Interviewer: The target is a bacterial PPM-type phosphatase domain-containing protein: MNNTYCDGMWARFLSSQCLRDDFKSGPKSSDLKDIFNFASSSTESAEDFERRFPVIAHIDLYGHTAVDGYSYIRLVENELPEIRKLAEEGRETDIVKQIDDLMRFIELGVNNVDGDVILLVFDGM

The starting nanobody, numbered sequentially along its chain, is: QVQLAESGGGLVQAGGSLRLSCAASGRTDNLYSQGWFRQAPGKERDFVAGIMLYNGRTYYADSVKGRFTITRDNYKNTLYLQMDSLKPEDTAVYYCKGVILDEEAGVLRAVWGQGTLVTVSS

This is the structural model for those sequences.
Amino acid sequence: MNNTYCDGMWARFLSSQCLRDDFKSGPKSSDLKDIFNFASSSTESAEDFERRFPVIAHIDLYGHTAVDGYSYIRLVENELPEIRKLAEEGRETDIVKQIDDLMRFIELGVNNVDGDVILLVFDGM
Amino acid sequence: QVQLAESGGGLVQAGGSLRLSCAASGRTDNLYSQGWFRQAPGKERDFVAGIMLYNGRTYYADSVKGRFTITRDNYKNTLYLQMDSLKPEDTAVYYCKGVILDEEAGVLRAVWGQGTLVTVSS
């Protein structure tokens, strides 16, 4: 079991007309720590965690992590659905709901952002 | 690169309906979402509705929920916005938007159509 522990985690979007210093920040998600701690605890080791969930495993738990377009796609199409499946199989209904809420937040953010460059950012505590 | 072309705008009475179309051409295999924005005179461009291509989930601004419906024809690569119960405050230029993976830059990027004018008279 992976011993990594998340004290707090939030997601937000950044957008701009180009890659410049004046990015506009969107609203924050709810606290995601339960999703991260569940994902971490559902793996046999840190190595297993990185192999199965490389995007999530590389999020800085005490800083800011910008997720590029390739990592975004892996996260929304592969990693979050797999964690949801694990939570569903374990009858973790609160985690399933939180994942569905996060997926909705991410999808709405991509659709709602007006900028040329769309960055998903995770903020750890 | 994907190109987006809107059509279907026009003049309509309050309470009426219009259907907007957005034809996608060029490269479309890297589209991850599409949507509609609108810009009224003197105002900023606002989100109206969006659809995720991979799972078909849709999202709406509160001001249009229950009146507007976004759909997509994947065969024709054409996005639609059915606008019912139109109000004068819906008057705006409507823009089609796509979100693509820019493979060279490794980022998600918005692509925009040129817009189509909708005027709702009272």

All structures and binding outcomes here are predictions, untested by experiment.

What does G106N do in the binder's CDR3?

Designer: The glycine forms a backbone hydrogen bond with target G69. Asparagine is expected to enhance affinity and is carried forward. It keeps that bond and adds others to target D68 and the G69 and Y70 backbones, probably anchoring the loop.

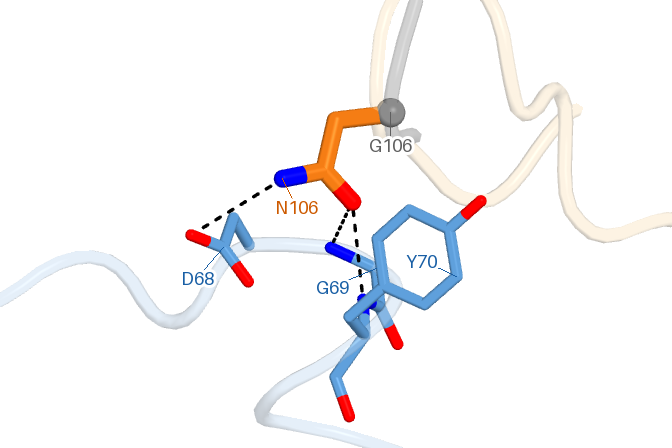
G106N is shown beside target D68, G69 and Y70, with the old side chain gray, the new one orange and target residues blue. Throughout, dashed lines are the polar contacts of just the one model drawn; the description keeps to bonds found in a majority of the models.

Interviewer: And Y32R, in CDR1?

Designer: The tyrosine lies against target Y72, I73 and V110. Predicted affinity rises, so arginine stays. It still touches I73 and forms a salt bridge with target E77, which likely outweighs the lost aromatic packing.

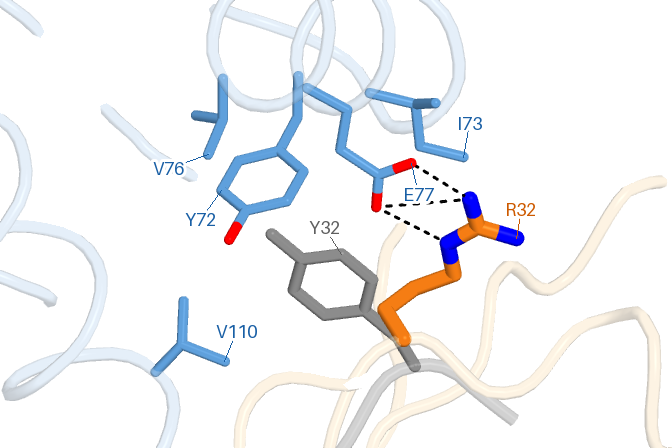
Y32R is shown with target Y72, I73, E77 and V110.

Interviewer: What about R57D, in CDR2?

Designer: The arginine forms a salt bridge with target E107. This edit is expected to reduce affinity and is dropped. Aspartate puts a negative charge beside E107, presumably turning attraction into repulsion.

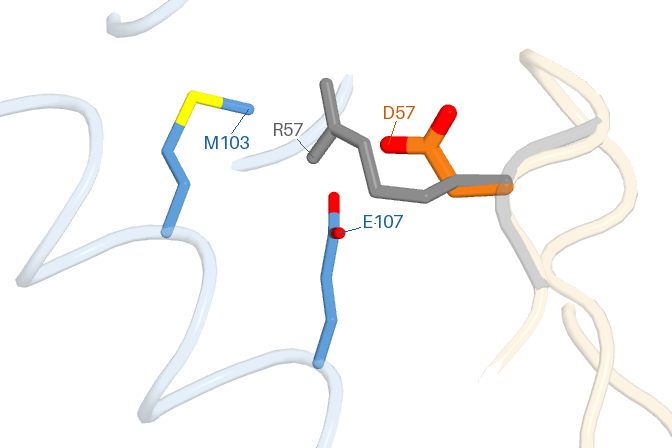
R57D is shown near target M103 and E107.

Interviewer: How does Y54F fare in the same loop?

Designer: The tyrosine rests on target V76 and E77, hydrogen bonding to E107 and the V76 backbone. Expected affinity is about unchanged, and tyrosine remains. Phenylalanine loses both bonds but keeps the packing and adds target M103, which may compensate.

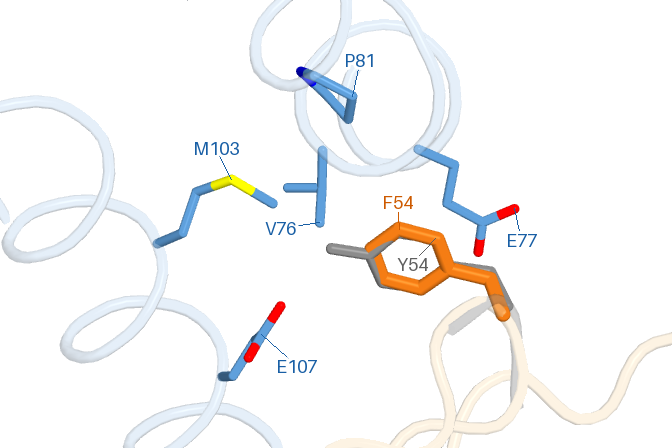
Y54F is shown with target V76, E77, M103 and E107.

Interviewer: What happens with L108F, in CDR3?

Designer: Binder L108 nestles against target Y72 and I118, and its backbone pairs with that of I118. The mutant is expected to reduce affinity sharply. Phenylalanine keeps those contacts, though binder E103 leaves target Y70. The contacts hardly explain so large a drop; perhaps the ring fits poorly.

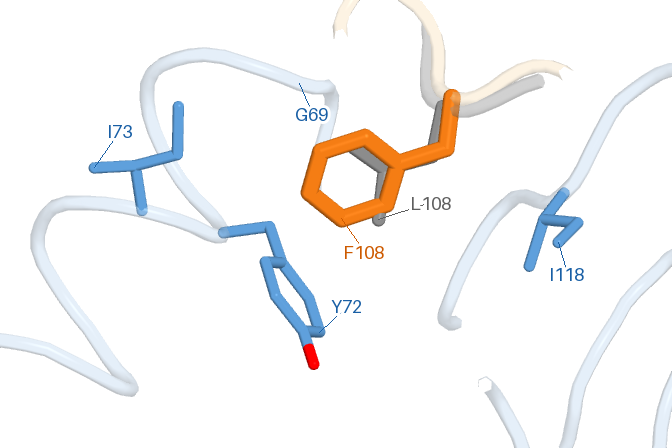
L108F is shown with target Y72, I73 and I118.

Interviewer: And R32V together with L108S?

Designer: Binder R32 touches target I73 and pairs with E77, while the leucine meets target Y72 and I118. Predicted affinity falls far below the best design so far. Valine keeps I73 but loses the salt bridge. Serine touches target G69 and hydrogen bonds to Y72, but loses I118. Either loss could matter, and this mutant cannot separate them.

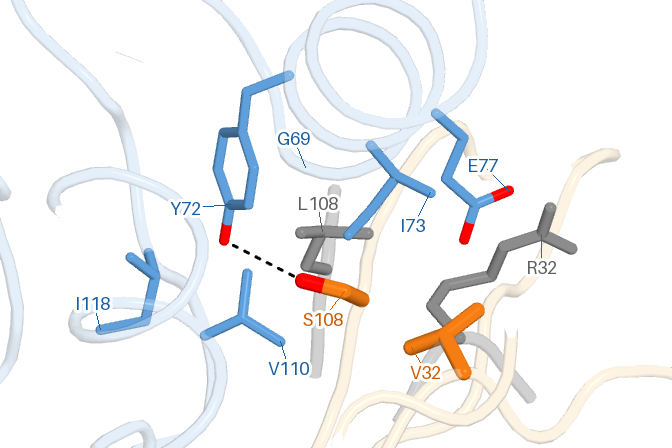
R32V and L108S are shown with target Y72, I73, E77 and I118.

Interviewer: What does L108W do?

Designer: It replaces the same leucine against target Y72 and I118, and a large reduction in affinity is expected. Tryptophan keeps Y72, but its backbone pairs with target V117 instead of I118. Binder A110 loses its bond to target D116, and binder R32 its salt bridge. The bulk probably displaces the loop.

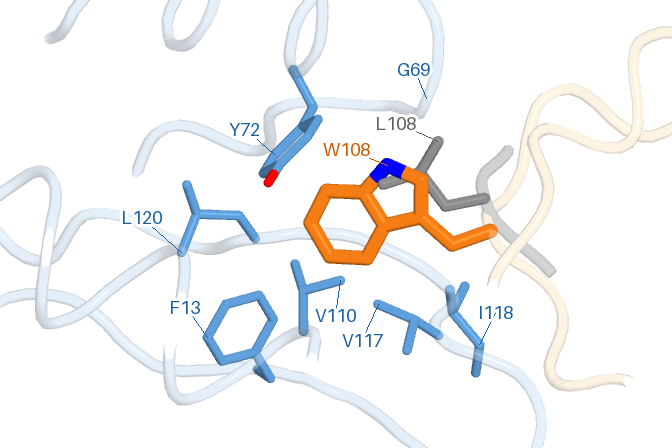
L108W is shown with target Y72, V117 and I118.

Interviewer: How about Y54R with V99A?

Designer: Binder Y54 contacts target V76, E77 and E107, and V99 in CDR3 sits against target V110 and I118. The pair is expected to reduce affinity, so neither is kept. Arginine gains a salt bridge to E77 but loses tyrosine's hydrogen bonds, while alanine only grazes V110. Lost packing may outweigh the new charge pair, though neither edit is isolated.

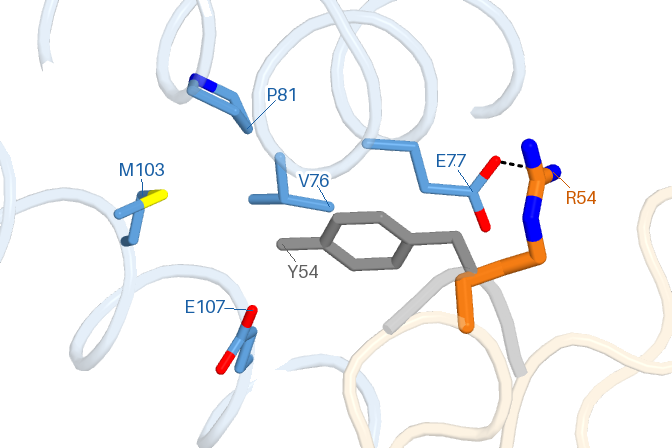
Y54R is shown with target V76, E77 and E107.

Interviewer: What about N106E?

Designer: The asparagine hydrogen bonds to target D68 and the G69 and Y70 backbones. Modelled affinity holds about level, and asparagine stays. Glutamate retains the G69 backbone bond and Y70 packing, but brings a like charge near D68. The contacts don't explain why that is tolerated.

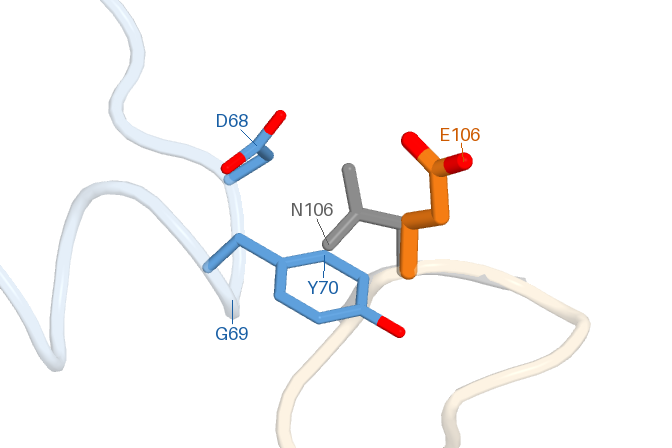
N106E is shown beside target D68, G69 and Y70.

Interviewer: And L101A, also in CDR3?

Designer: This leucine covers target G69, Y70 and I73. Shortening it is expected to reduce affinity, so it remains. Alanine makes no lasting target contact, probably leaving that largely nonpolar patch less covered.

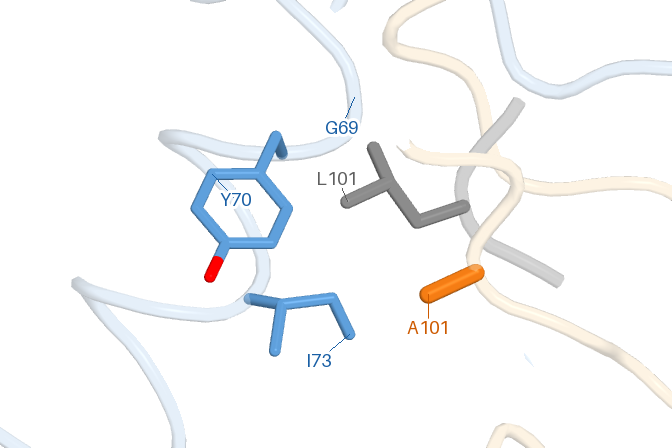
L101A is shown with target G69, Y70 and I73.

Interviewer: What does L108S do alone?

Designer: Again the leucine starts against target Y72 and I118. Predicted affinity drops steeply, and the edit is discarded. Serine touches only target G69, and the backbone bond to I118 disappears. This edit suffices for a large loss without R32V, likely because a small polar group cannot replace leucine's hydrophobic packing.

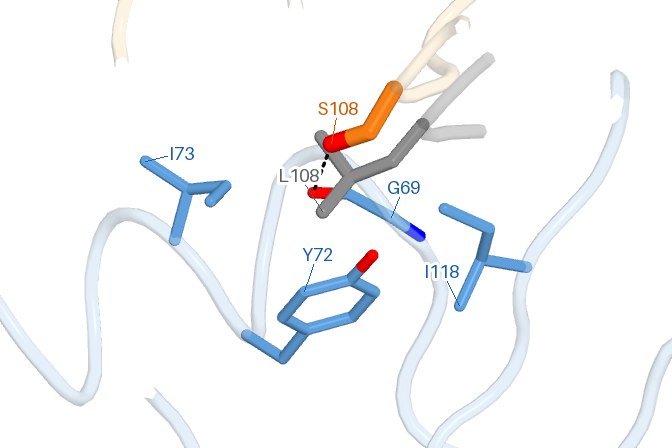
L108S is shown with target G69, Y72 and I118.

Interviewer: How do G50S and Y59F fare together in CDR2?

Designer: The glycine just brushes target N111. The tyrosine lies on target E107 and L108 and hydrogen bonds to E107. Together the edits are expected to enhance affinity, and both join the best design so far. Serine settles against N111, while phenylalanine gives up the hydrogen bond and adds contact with target R104. A closer fit along this helix may be responsible, but neither edit can be credited alone.

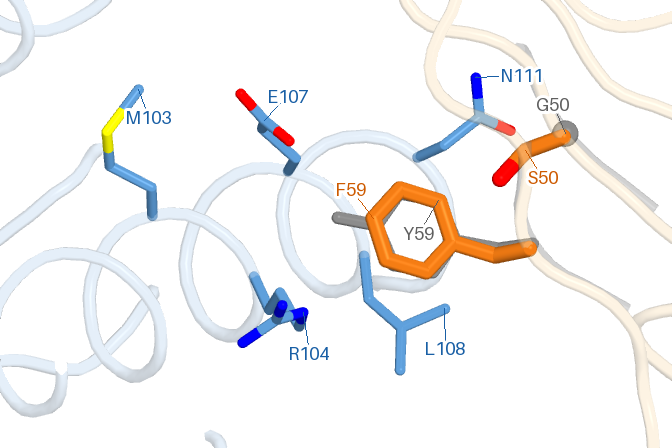
G50S and Y59F are shown with target R104, E107, L108 and N111.

Interviewer: What about L53V with A110S?

Designer: L53 in CDR2 has no stable target contact, and A110 in CDR3 pairs its backbone with target D116. Little change in affinity is predicted, so neither is adopted. Valine also stays out of contact. Serine bonds to target D114 and G115 in place of D116, possibly an even trade.

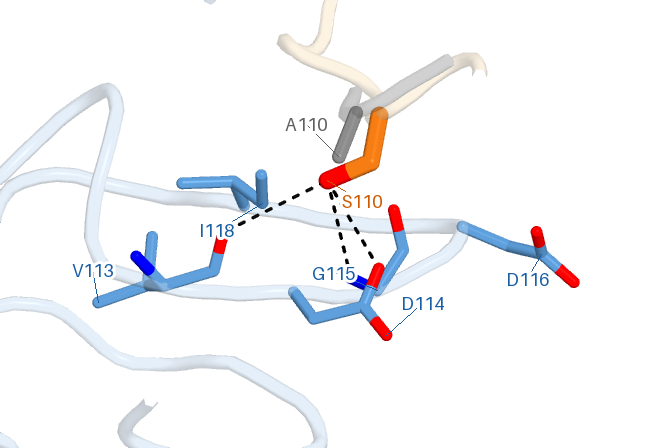
A110S is shown with target D114, G115 and D116.

Interviewer: And L108I?

Designer: The leucine still contacts target Y72 and I118. Its isomer is expected to reduce affinity, so leucine stays. Isoleucine preserves those contacts and adds target G69, while binder V99 loses target N111. The contacts give no clear cause, though branching nearer the backbone may suit the site less well.

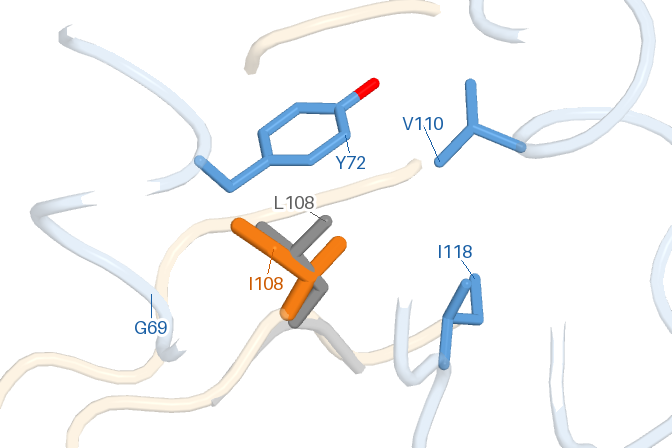
L108I is shown with target G69, Y72 and I118.

Interviewer: What does V99R do?

Designer: The valine now sits among target V110, N111 and I118. Modelled affinity is greatly reduced, and valine is retained. Arginine hydrogen bonds to the backbones of target V110, V113 and G115, but binder L108 loses its backbone bond to I118, and binder N55 its bond to target E107. The long, charged side chain probably disturbs its neighbours.

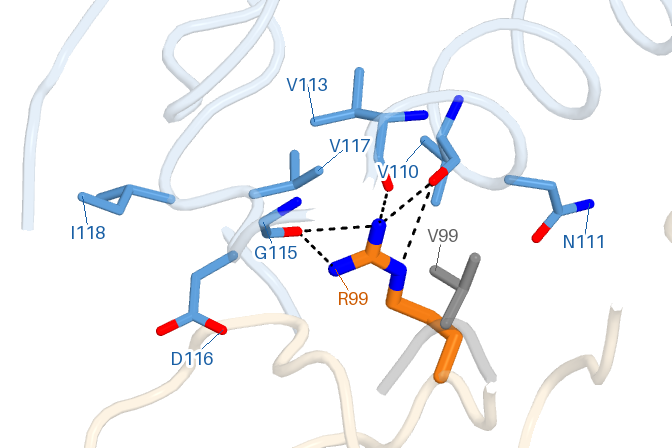
V99R is shown with target V110, V113, G115 and I118.

Interviewer: And A110G?

Designer: The alanine shares a backbone hydrogen bond with target D116. Glycine is expected to reduce affinity and is set aside. The bond survives, so the cause is unclear; added loop flexibility is one possibility.

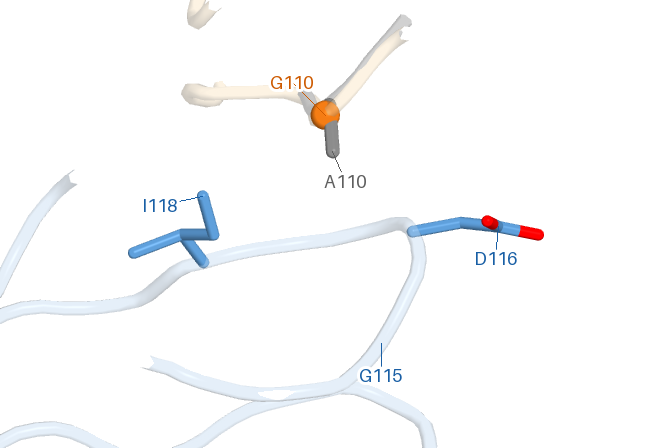
A110G is shown with target G115, D116 and I118.

Interviewer: Which design comes out best overall?

Designer: The one carrying Y32R, G50S, Y59F and G106N. Its interface is confidently modelled, and its expected affinity is far above that of the start: QVQLAESGGGLVQAGGSLRLSCAASGRTDNLRSQGWFRQAPGKERDFVASIMLYNGRTFYADSVKGRFTITRDNYKNTLYLQMDSLKPEDTAVYYCKGVILDEEANVLRAVWGQGTLVTVSS

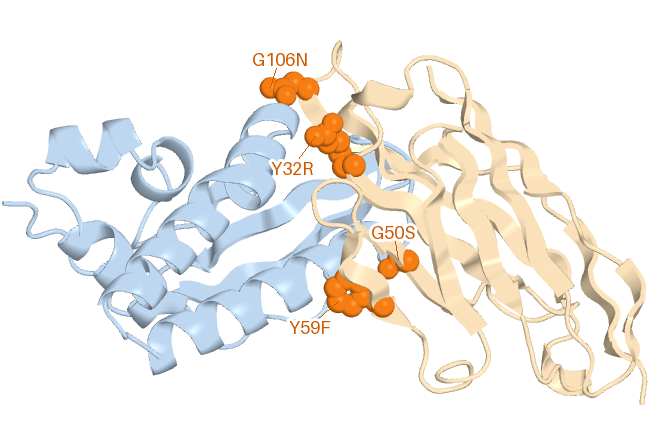
The whole final complex is shown with the target pale blue, the binder pale orange and the changed side chains as orange spheres.

Interviewer: What does this target want from a binder?

Designer: The predictions favor medium-sized hydrophobic side chains in CDR3: L108 against target Y72 and I118, L101 over target Y70 and I73, and probably V99 beside target V110. They also favor backbone pairing with target D116 and I118, and asparagine or glutamate over glycine at binder 106.

Elsewhere, they favor binder R32 and R57 facing target E77 and E107 respectively, and binder S50 with F59 along the helix from target R104 to N111. Either tyrosine or phenylalanine serves at binder 54.

On the binder, they disfavor aromatic rings, serine and even isoleucine at 108, arginine at 99, aspartate at 57, alanine at 101 and glycine at 110.